Scientist: The target is a Fic family protein from the Rhizobium/Agrobacterium group: MMADVYRSWYRPLRHEGLFHWHSMLMAGNRYIETVGAYRTHEDAMQIVSGRLDKPTIHFEAPPSRQVTDEMETFIAWFNQSGPNGQTSLQALTRAAVGHLYFESIHPFEDGNGRIGRALAEKSRRKT

The starting minibinder is: MTPAEILVEAALRLVREEGLSSRFVLSLLNYQEDELENDPEIDDEELEAAREKFDEARRIVRARQ

This is the structural model for those sequences.
Amino acid sequence: MMADVYRSWYRPLRHEGLFHWHSMLMAGNRYIETVGAYRTHEDAMQIVSGRLDKPTIHFEAPPSRQVTDEMETFIAWFNQSGPNGQTSLQALTRAAVGHLYFESIHPFEDGNGRIGRALAEKSRRKT
Amino acid sequence: MTPAEILVEAALRLVREEGLSSRFVLSLLNYQEDELENDPEIDDEELEAAREKFDEARRIVRARQ
Repeated sequence: MMADVYRSWYRPLRHEGLFHWHSMLMAGNRYIETVGAYRTHEDAMQIVSGRLDKPTIHFEAPPSRQVTDEMETFIAWFNQSGPNGQTSLQALTRAAVGHLYFESIHPFEDGNGRIGRALAEKSRRKT
Repeated sequence: MTPAEILVEAALRLVREEGLSSRFVLSLLNYQEDELENDPEIDDEELEAAREKFDEARRIVRARQ
């Protein structure tokens, strides 16, 4: 278990790595149906932030049926933009793009914020 | 590069290279800022720096629509 965590941060990003991380983050969570896999519900997913005095609808994430394809494109981008990739970016720029790009897809039922921040941190460690 | 300049570059790359609309990217910036502002562990100094960063980024993205 611990060896898998150490290895995941310096390996290419893969769907299975994201699923493993989601399973770890959602351990014991009884309020979501899909753990360790992308969301599958058919309803439109609107991304909101809630305050008592400022409830805001920000955008609509891709339909769940498109998430795997959207994540395939994101993963390819993430790996290509790394220090050994064909279109490498400066570490801080990559972290910022990756965080925003991941949030645009919102692939999990819950925990997207924590995973997005962790991906940004993974991007920055290549200095 | 300042934190704001990094965020602007990231936003503009999403528009230019990944095909997201400027309107959609502005919505992403708003969401990301709100997520940070609602973090119970953020202190006032970090919050103010974040607000300035996101305000600057949105201004520049809007100017380039």

Colleague: Every structure and binding outcome here is computed, not measured.

Scientist: What happens with Q32->M and E35->R in the binder? Q32 hydrogen-bonds to target H99 and packs against H99 and L100, while E35 grazes target G113 and R117.

Colleague: Predicted affinity is much lower, and no reliable pose emerges. Methionine cannot replace that hydrogen bond, and arginine may repel target R117, but either swap could be responsible.

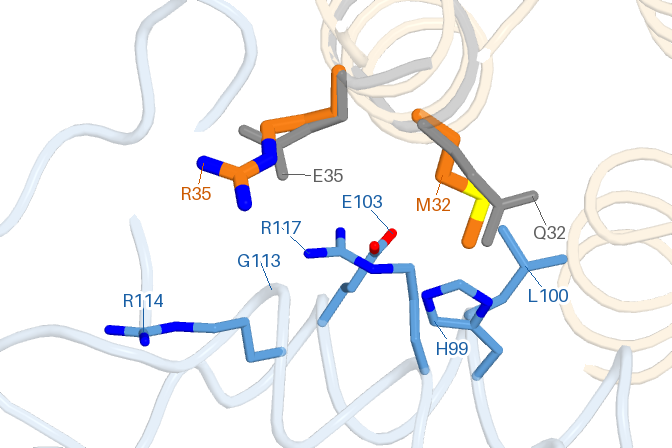
Q32->M and E35->R overlaid on the earlier pose near target H99, L100 and R117, with old side chains gray, new ones orange and target residues blue. Dashes in these pictures mark polar contacts in a single prediction; the description keeps to bonds found in a majority of the models.

Scientist: And S27->T? This second-helix serine hydrogen-bonds to the backbone of target H58 and touches F59.

Colleague: That lowers predicted affinity sharply. T27 touches both residues but loses the hydrogen bond. Elsewhere, binder D39 gains a salt bridge to target R117, and binder L28 leaves target E103. The extra methyl may crowd the target's strand.

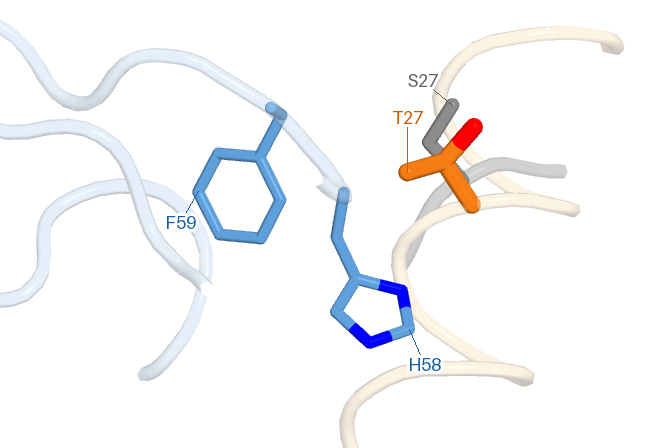
S27->T beside target H58 and F59.

Scientist: How about L28->I with Y31->N? L28 sits against target F59, L100, E103 and S104, and Y31 against target I47, H58, F59, E103 and H106.

Colleague: The mutant has far lower predicted affinity and no dependable pose. Reshaping the leucine and removing the ring probably disrupt a broad patch of packing.

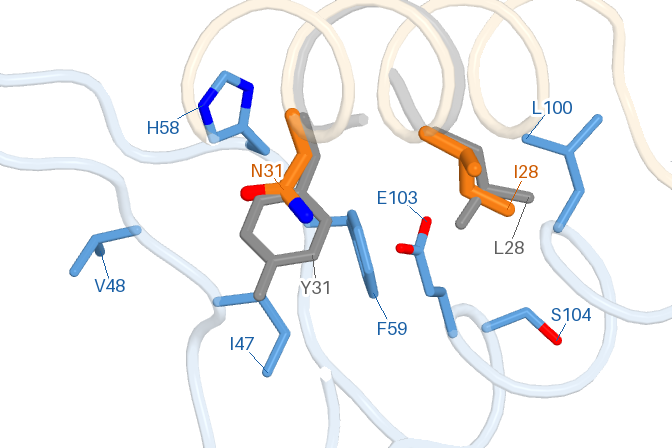
L28->I and Y31->N on the earlier pose, near target I47, H58, F59 and L100.

Scientist: Suppose Y31->T comes with E18->M, replacing a glutamate that packs against and hydrogen-bonds to target Y101?

Colleague: Predicted affinity is much lower. M18 touches target W77 and Y101, but T31 keeps only H58, and binder E9, L14 and L29 each lose contact with part of the target's helix. I suspect the missing ring, though the swaps aren't separated.

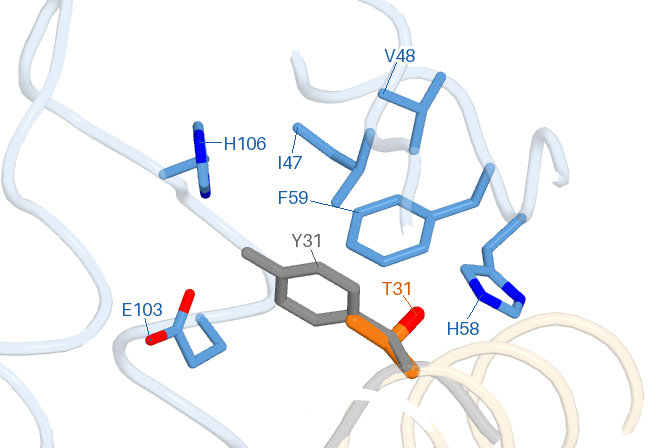
Y31->T near target I47, H58, E103 and H106.

Scientist: In the first helix, A10 touches target A96 and V97, and L14 touches target V97, L100 and Y101. What do A10->V and L14->A do?

Colleague: They leave predicted affinity far lower, with the pose uncertain. Valine could crowd a close approach between helices, while alanine could leave a hydrophobic gap.

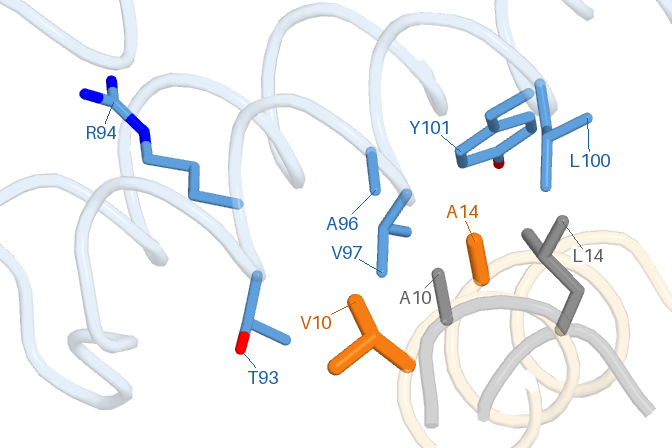
A10->V and L14->A on the earlier pose, near target A96, V97, L100 and Y101.

Scientist: What about A10->I with R13->D? R13 lies against target V97.

Colleague: Predicted affinity drops steeply, and the binder has no convincing placement. Isoleucine may be too bulky, or aspartate too short and polar to cover V97.

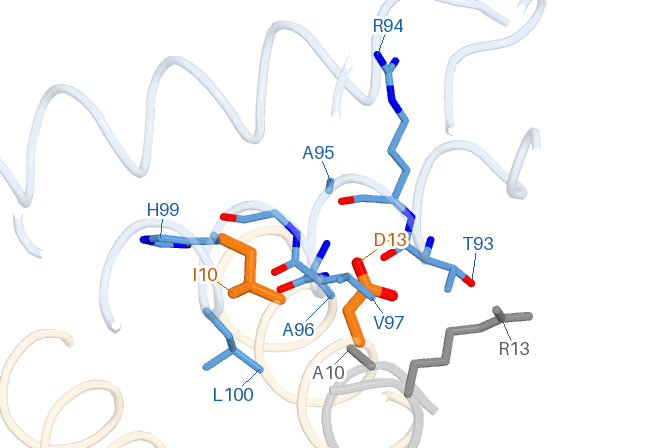
A10->I and R13->D on the earlier pose, near target A96 and V97.

Scientist: And A10->Y with E18->D, at the positions facing target A96, V97 and Y101?

Colleague: Much lower predicted affinity, without a trustworthy pose. Every enlargement of A10 has fared badly, suggesting a tight space, although each came with another swap.

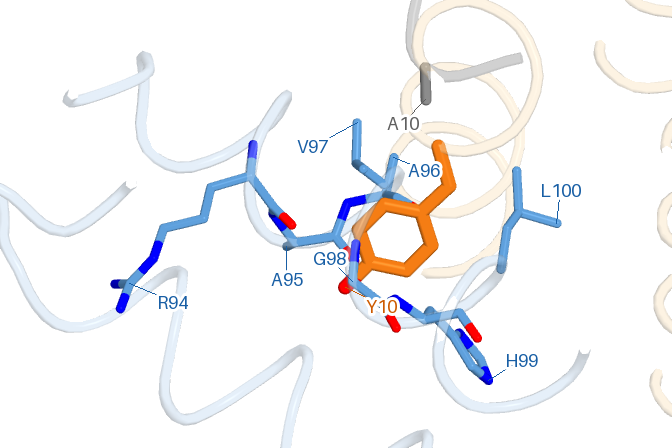
A10->Y on the earlier pose, near target A96, V97 and L100.

Scientist: Take F24->I and N30->D. F24 packs against target F59 and S104, while N30 just brushes target H58.

Colleague: Predicted affinity is higher, so this becomes the current lead. I24 keeps only F59, and D30 still brushes H58. Binder E18 gains target W77 but loses its hydrogen bond to Y101. Binder S27 now packs on target H58, while binder Y31 and Q32 stop packing on target F59 and H99, respectively. A smaller residue at 24 may let the helix settle differently, but neither swap is isolated.

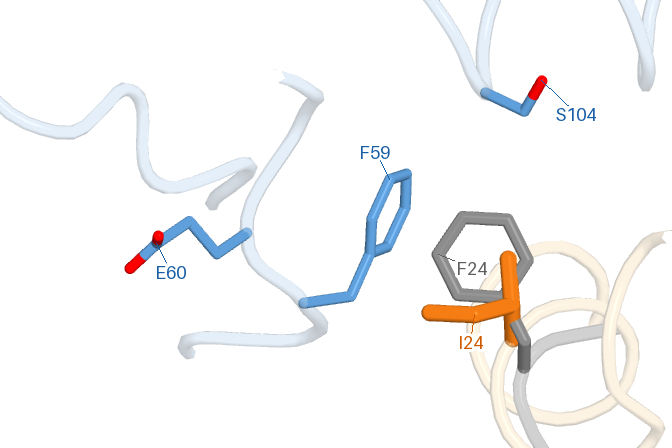
F24->I beside target F59 and S104.

Scientist: On that lead, what about E18->A and S27->L? E18 touches target W77 and Y101, and S27 still bonds to the target's H58 backbone.

Colleague: Predicted affinity falls a long way, and no clear pose remains. Leucine may not fit against the strand, and alanine may give up useful packing.

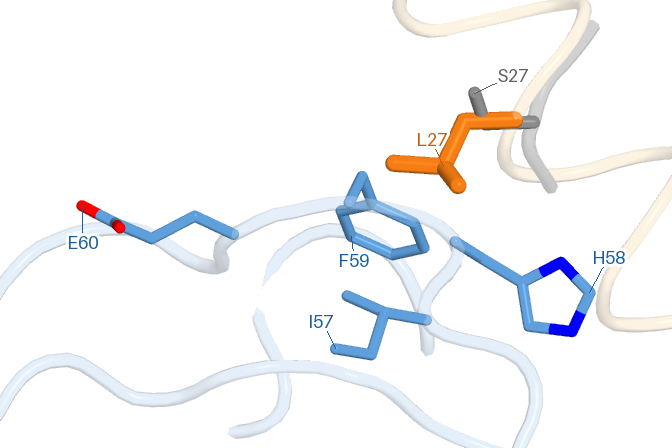
S27->L on the earlier pose, near target H58 and F59.

Scientist: How does R13->E fare alone, at the contact with target V97?

Colleague: Its predicted affinity is far lower, with the pose unresolved. Both acidic replacements fare badly, so arginine's long chain, its positive charge or both probably matter.

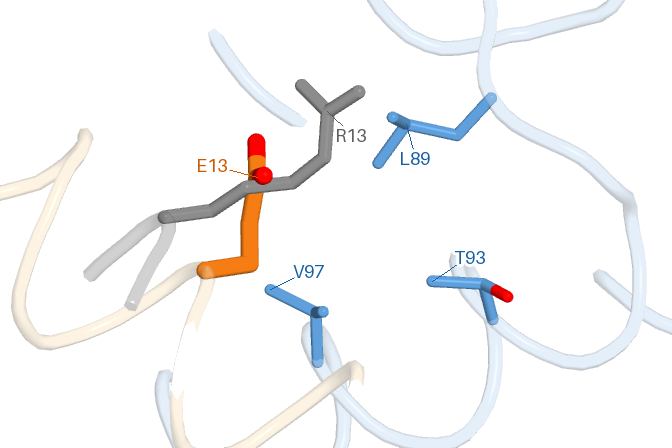
R13->E near target L89, T93 and V97.

Scientist: D34 packs against target S49 and hydrogen-bonds to it. What does D34->E do?

Colleague: It makes predicted affinity much lower. Yet E34 keeps S49, hydrogen-bonds to target H58 and touches T56. The contacts don't explain this loss.

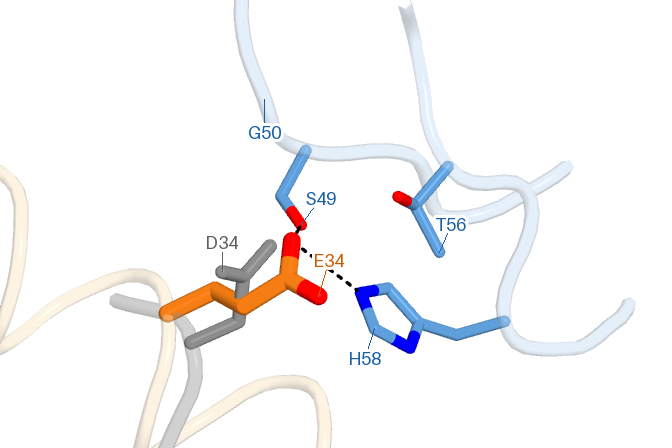
D34->E near target S49, T56 and H58.

Scientist: What about L28->I alone, among target F59, L100, E103 and S104?

Colleague: Predicted affinity is far below the current lead's. I28 loses E103, and binder S27 stops packing on target H58. Isoleucine has the same volume but branches nearer the backbone, so shape seems to matter.

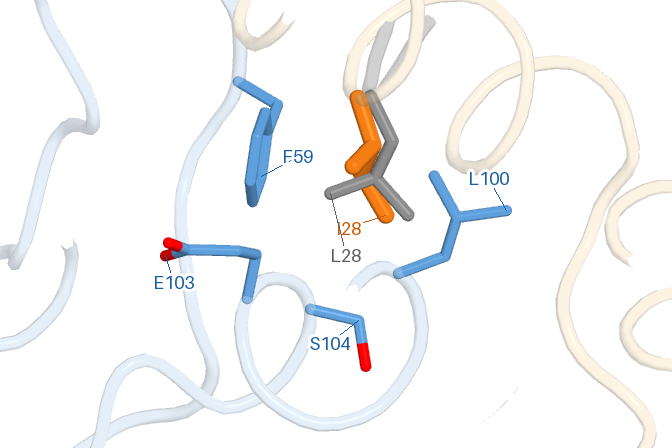
L28->I among target F59, L100, E103 and S104.

Scientist: And L28->M in that same pocket?

Colleague: Here too predicted affinity is much lower, this time with no reliable pose. Hydrophobicity alone appears insufficient, and leucine's forked tip may be what fits.

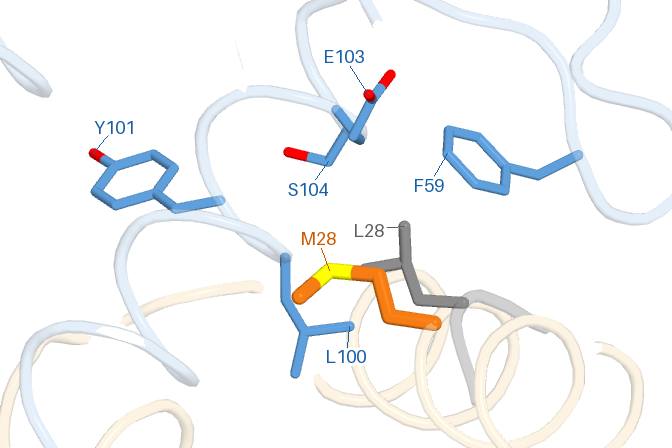
L28->M near target F59, L100, E103 and S104.

Scientist: Consider L14->M and S27->Y. The old residues face target V97, L100 and Y101, and target H58 and F59, respectively.

Colleague: The pair lowers predicted affinity greatly and leaves the placement uncertain. Tyrosine fits the pattern of larger residues faring badly at 27, though methionine could contribute.

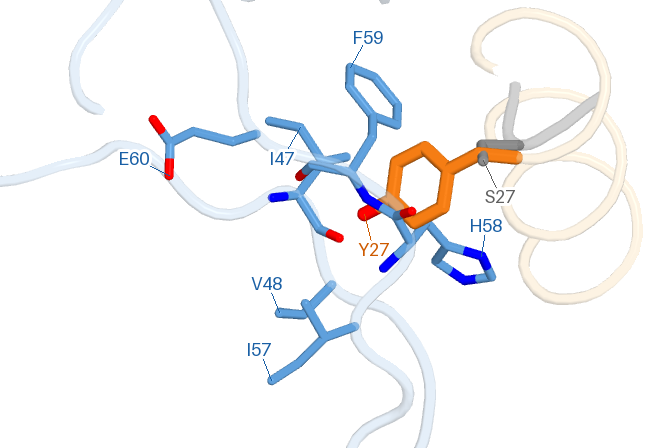
S27->Y on the earlier pose, near target H58 and F59.

Scientist: Y31 now touches target I47, S49, H58 and E103. What about Y31->F?

Colleague: Predicted affinity is essentially unchanged, and the current lead keeps tyrosine. F31 retains all but S49. The ring probably does most of the work, with little owed to the hydroxyl.

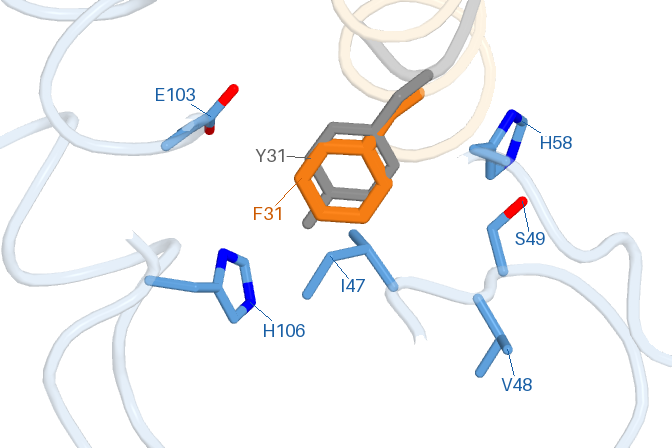
Y31->F near target I47, S49, H58 and E103.

Scientist: And S27->A, where serine packs against target H58 and F59 and bonds to the H58 backbone?

Colleague: Predicted affinity rises, making this the current lead. A27 packs against both without the hydrogen bond. Since threonine, leucine and tyrosine fared badly, smallness seems to matter more than that bond. Alanine also favors helices.

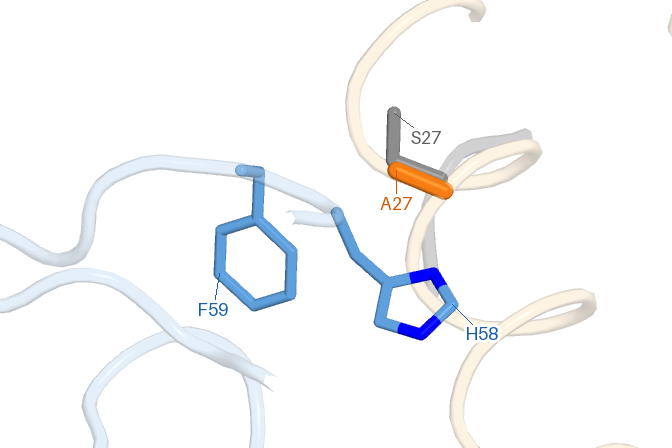
S27->A beside target H58 and F59.

Scientist: What comes of E18->V with E35->N? E18 touches target W77 and Y101, and E35 skims target R117.

Colleague: This mutant has higher predicted affinity, and both swaps join the current lead. V18 touches only Y101, N35 grazes target S49, and binder L29 mostly loses target L100. Valine may suit the aromatic ring better than a charged group does, but the credit can't be divided.

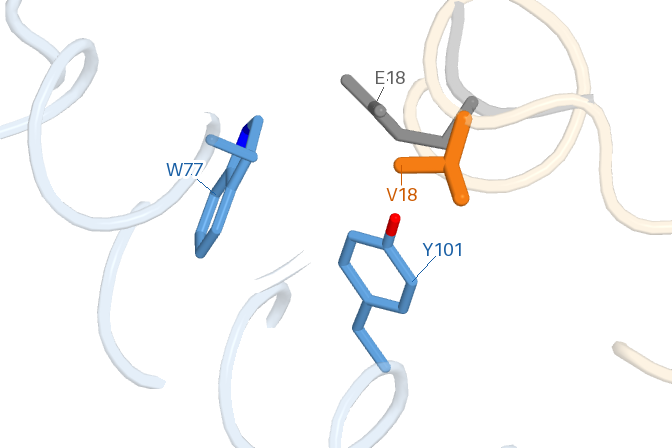
E18->V beside target W77 and Y101.

Scientist: How about L28->I with L29->K? L28 still fills its pocket, while L29 hardly reaches target L100.

Colleague: Predicted affinity is much lower, and no credible pose appears. L28->I was already damaging alone, so this says little about lysine.

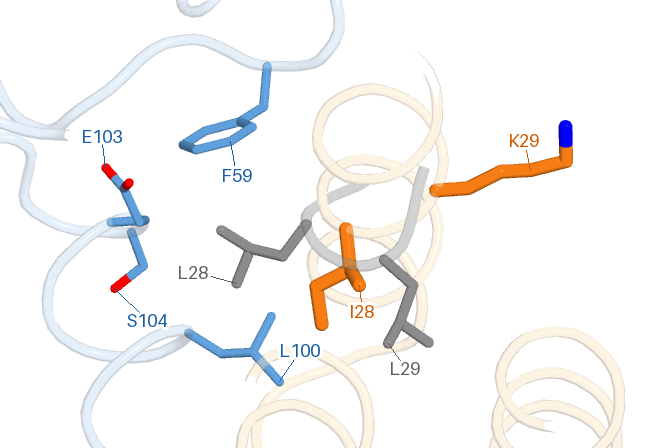
L28->I and L29->K on the earlier pose, near target F59, L100, E103 and S104.

Scientist: Which design is best overall?

Colleague: The one carrying E18->V, F24->I, S27->A, N30->D and E35->N. It has a confidently modelled interface and far higher predicted affinity than the start: MTPAEILVEAALRLVREVGLSSRIVLALLDYQEDNLENDPEIDDEELEAAREKFDEARRIVRARQ

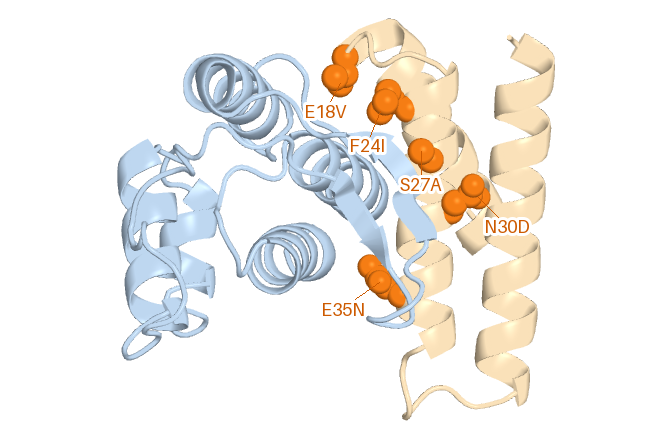
The final complex, with the target pale blue, the binder pale orange and changed side chains as orange spheres.

Scientist: So what does this target want from a binder?

Colleague: The predictions favor closely fitted packing from two helices. In the first, binder I6, E9, A10, R13, L14 and V18 line the target helix from L92 to Y101. Keep arginine at 13 and, on evidence from paired swaps, alanine at 10 and leucine at 14.

In the second, they favor alanine at 27 against target H58 and F59, leucine at 28 between target F59 and L100, and an aromatic ring at 31 near target I47 and H58. Binder Q32 and D34 supply hydrogen bonds to target H99 and S49. Compact hydrophobic residues at 18 and 24 look suitable, though each arrived with another swap.

Avoid bulk at 10 or 27, acids at 13, isoleucine or methionine at 28, small polar residues at 31 and the longer glutamate at 34.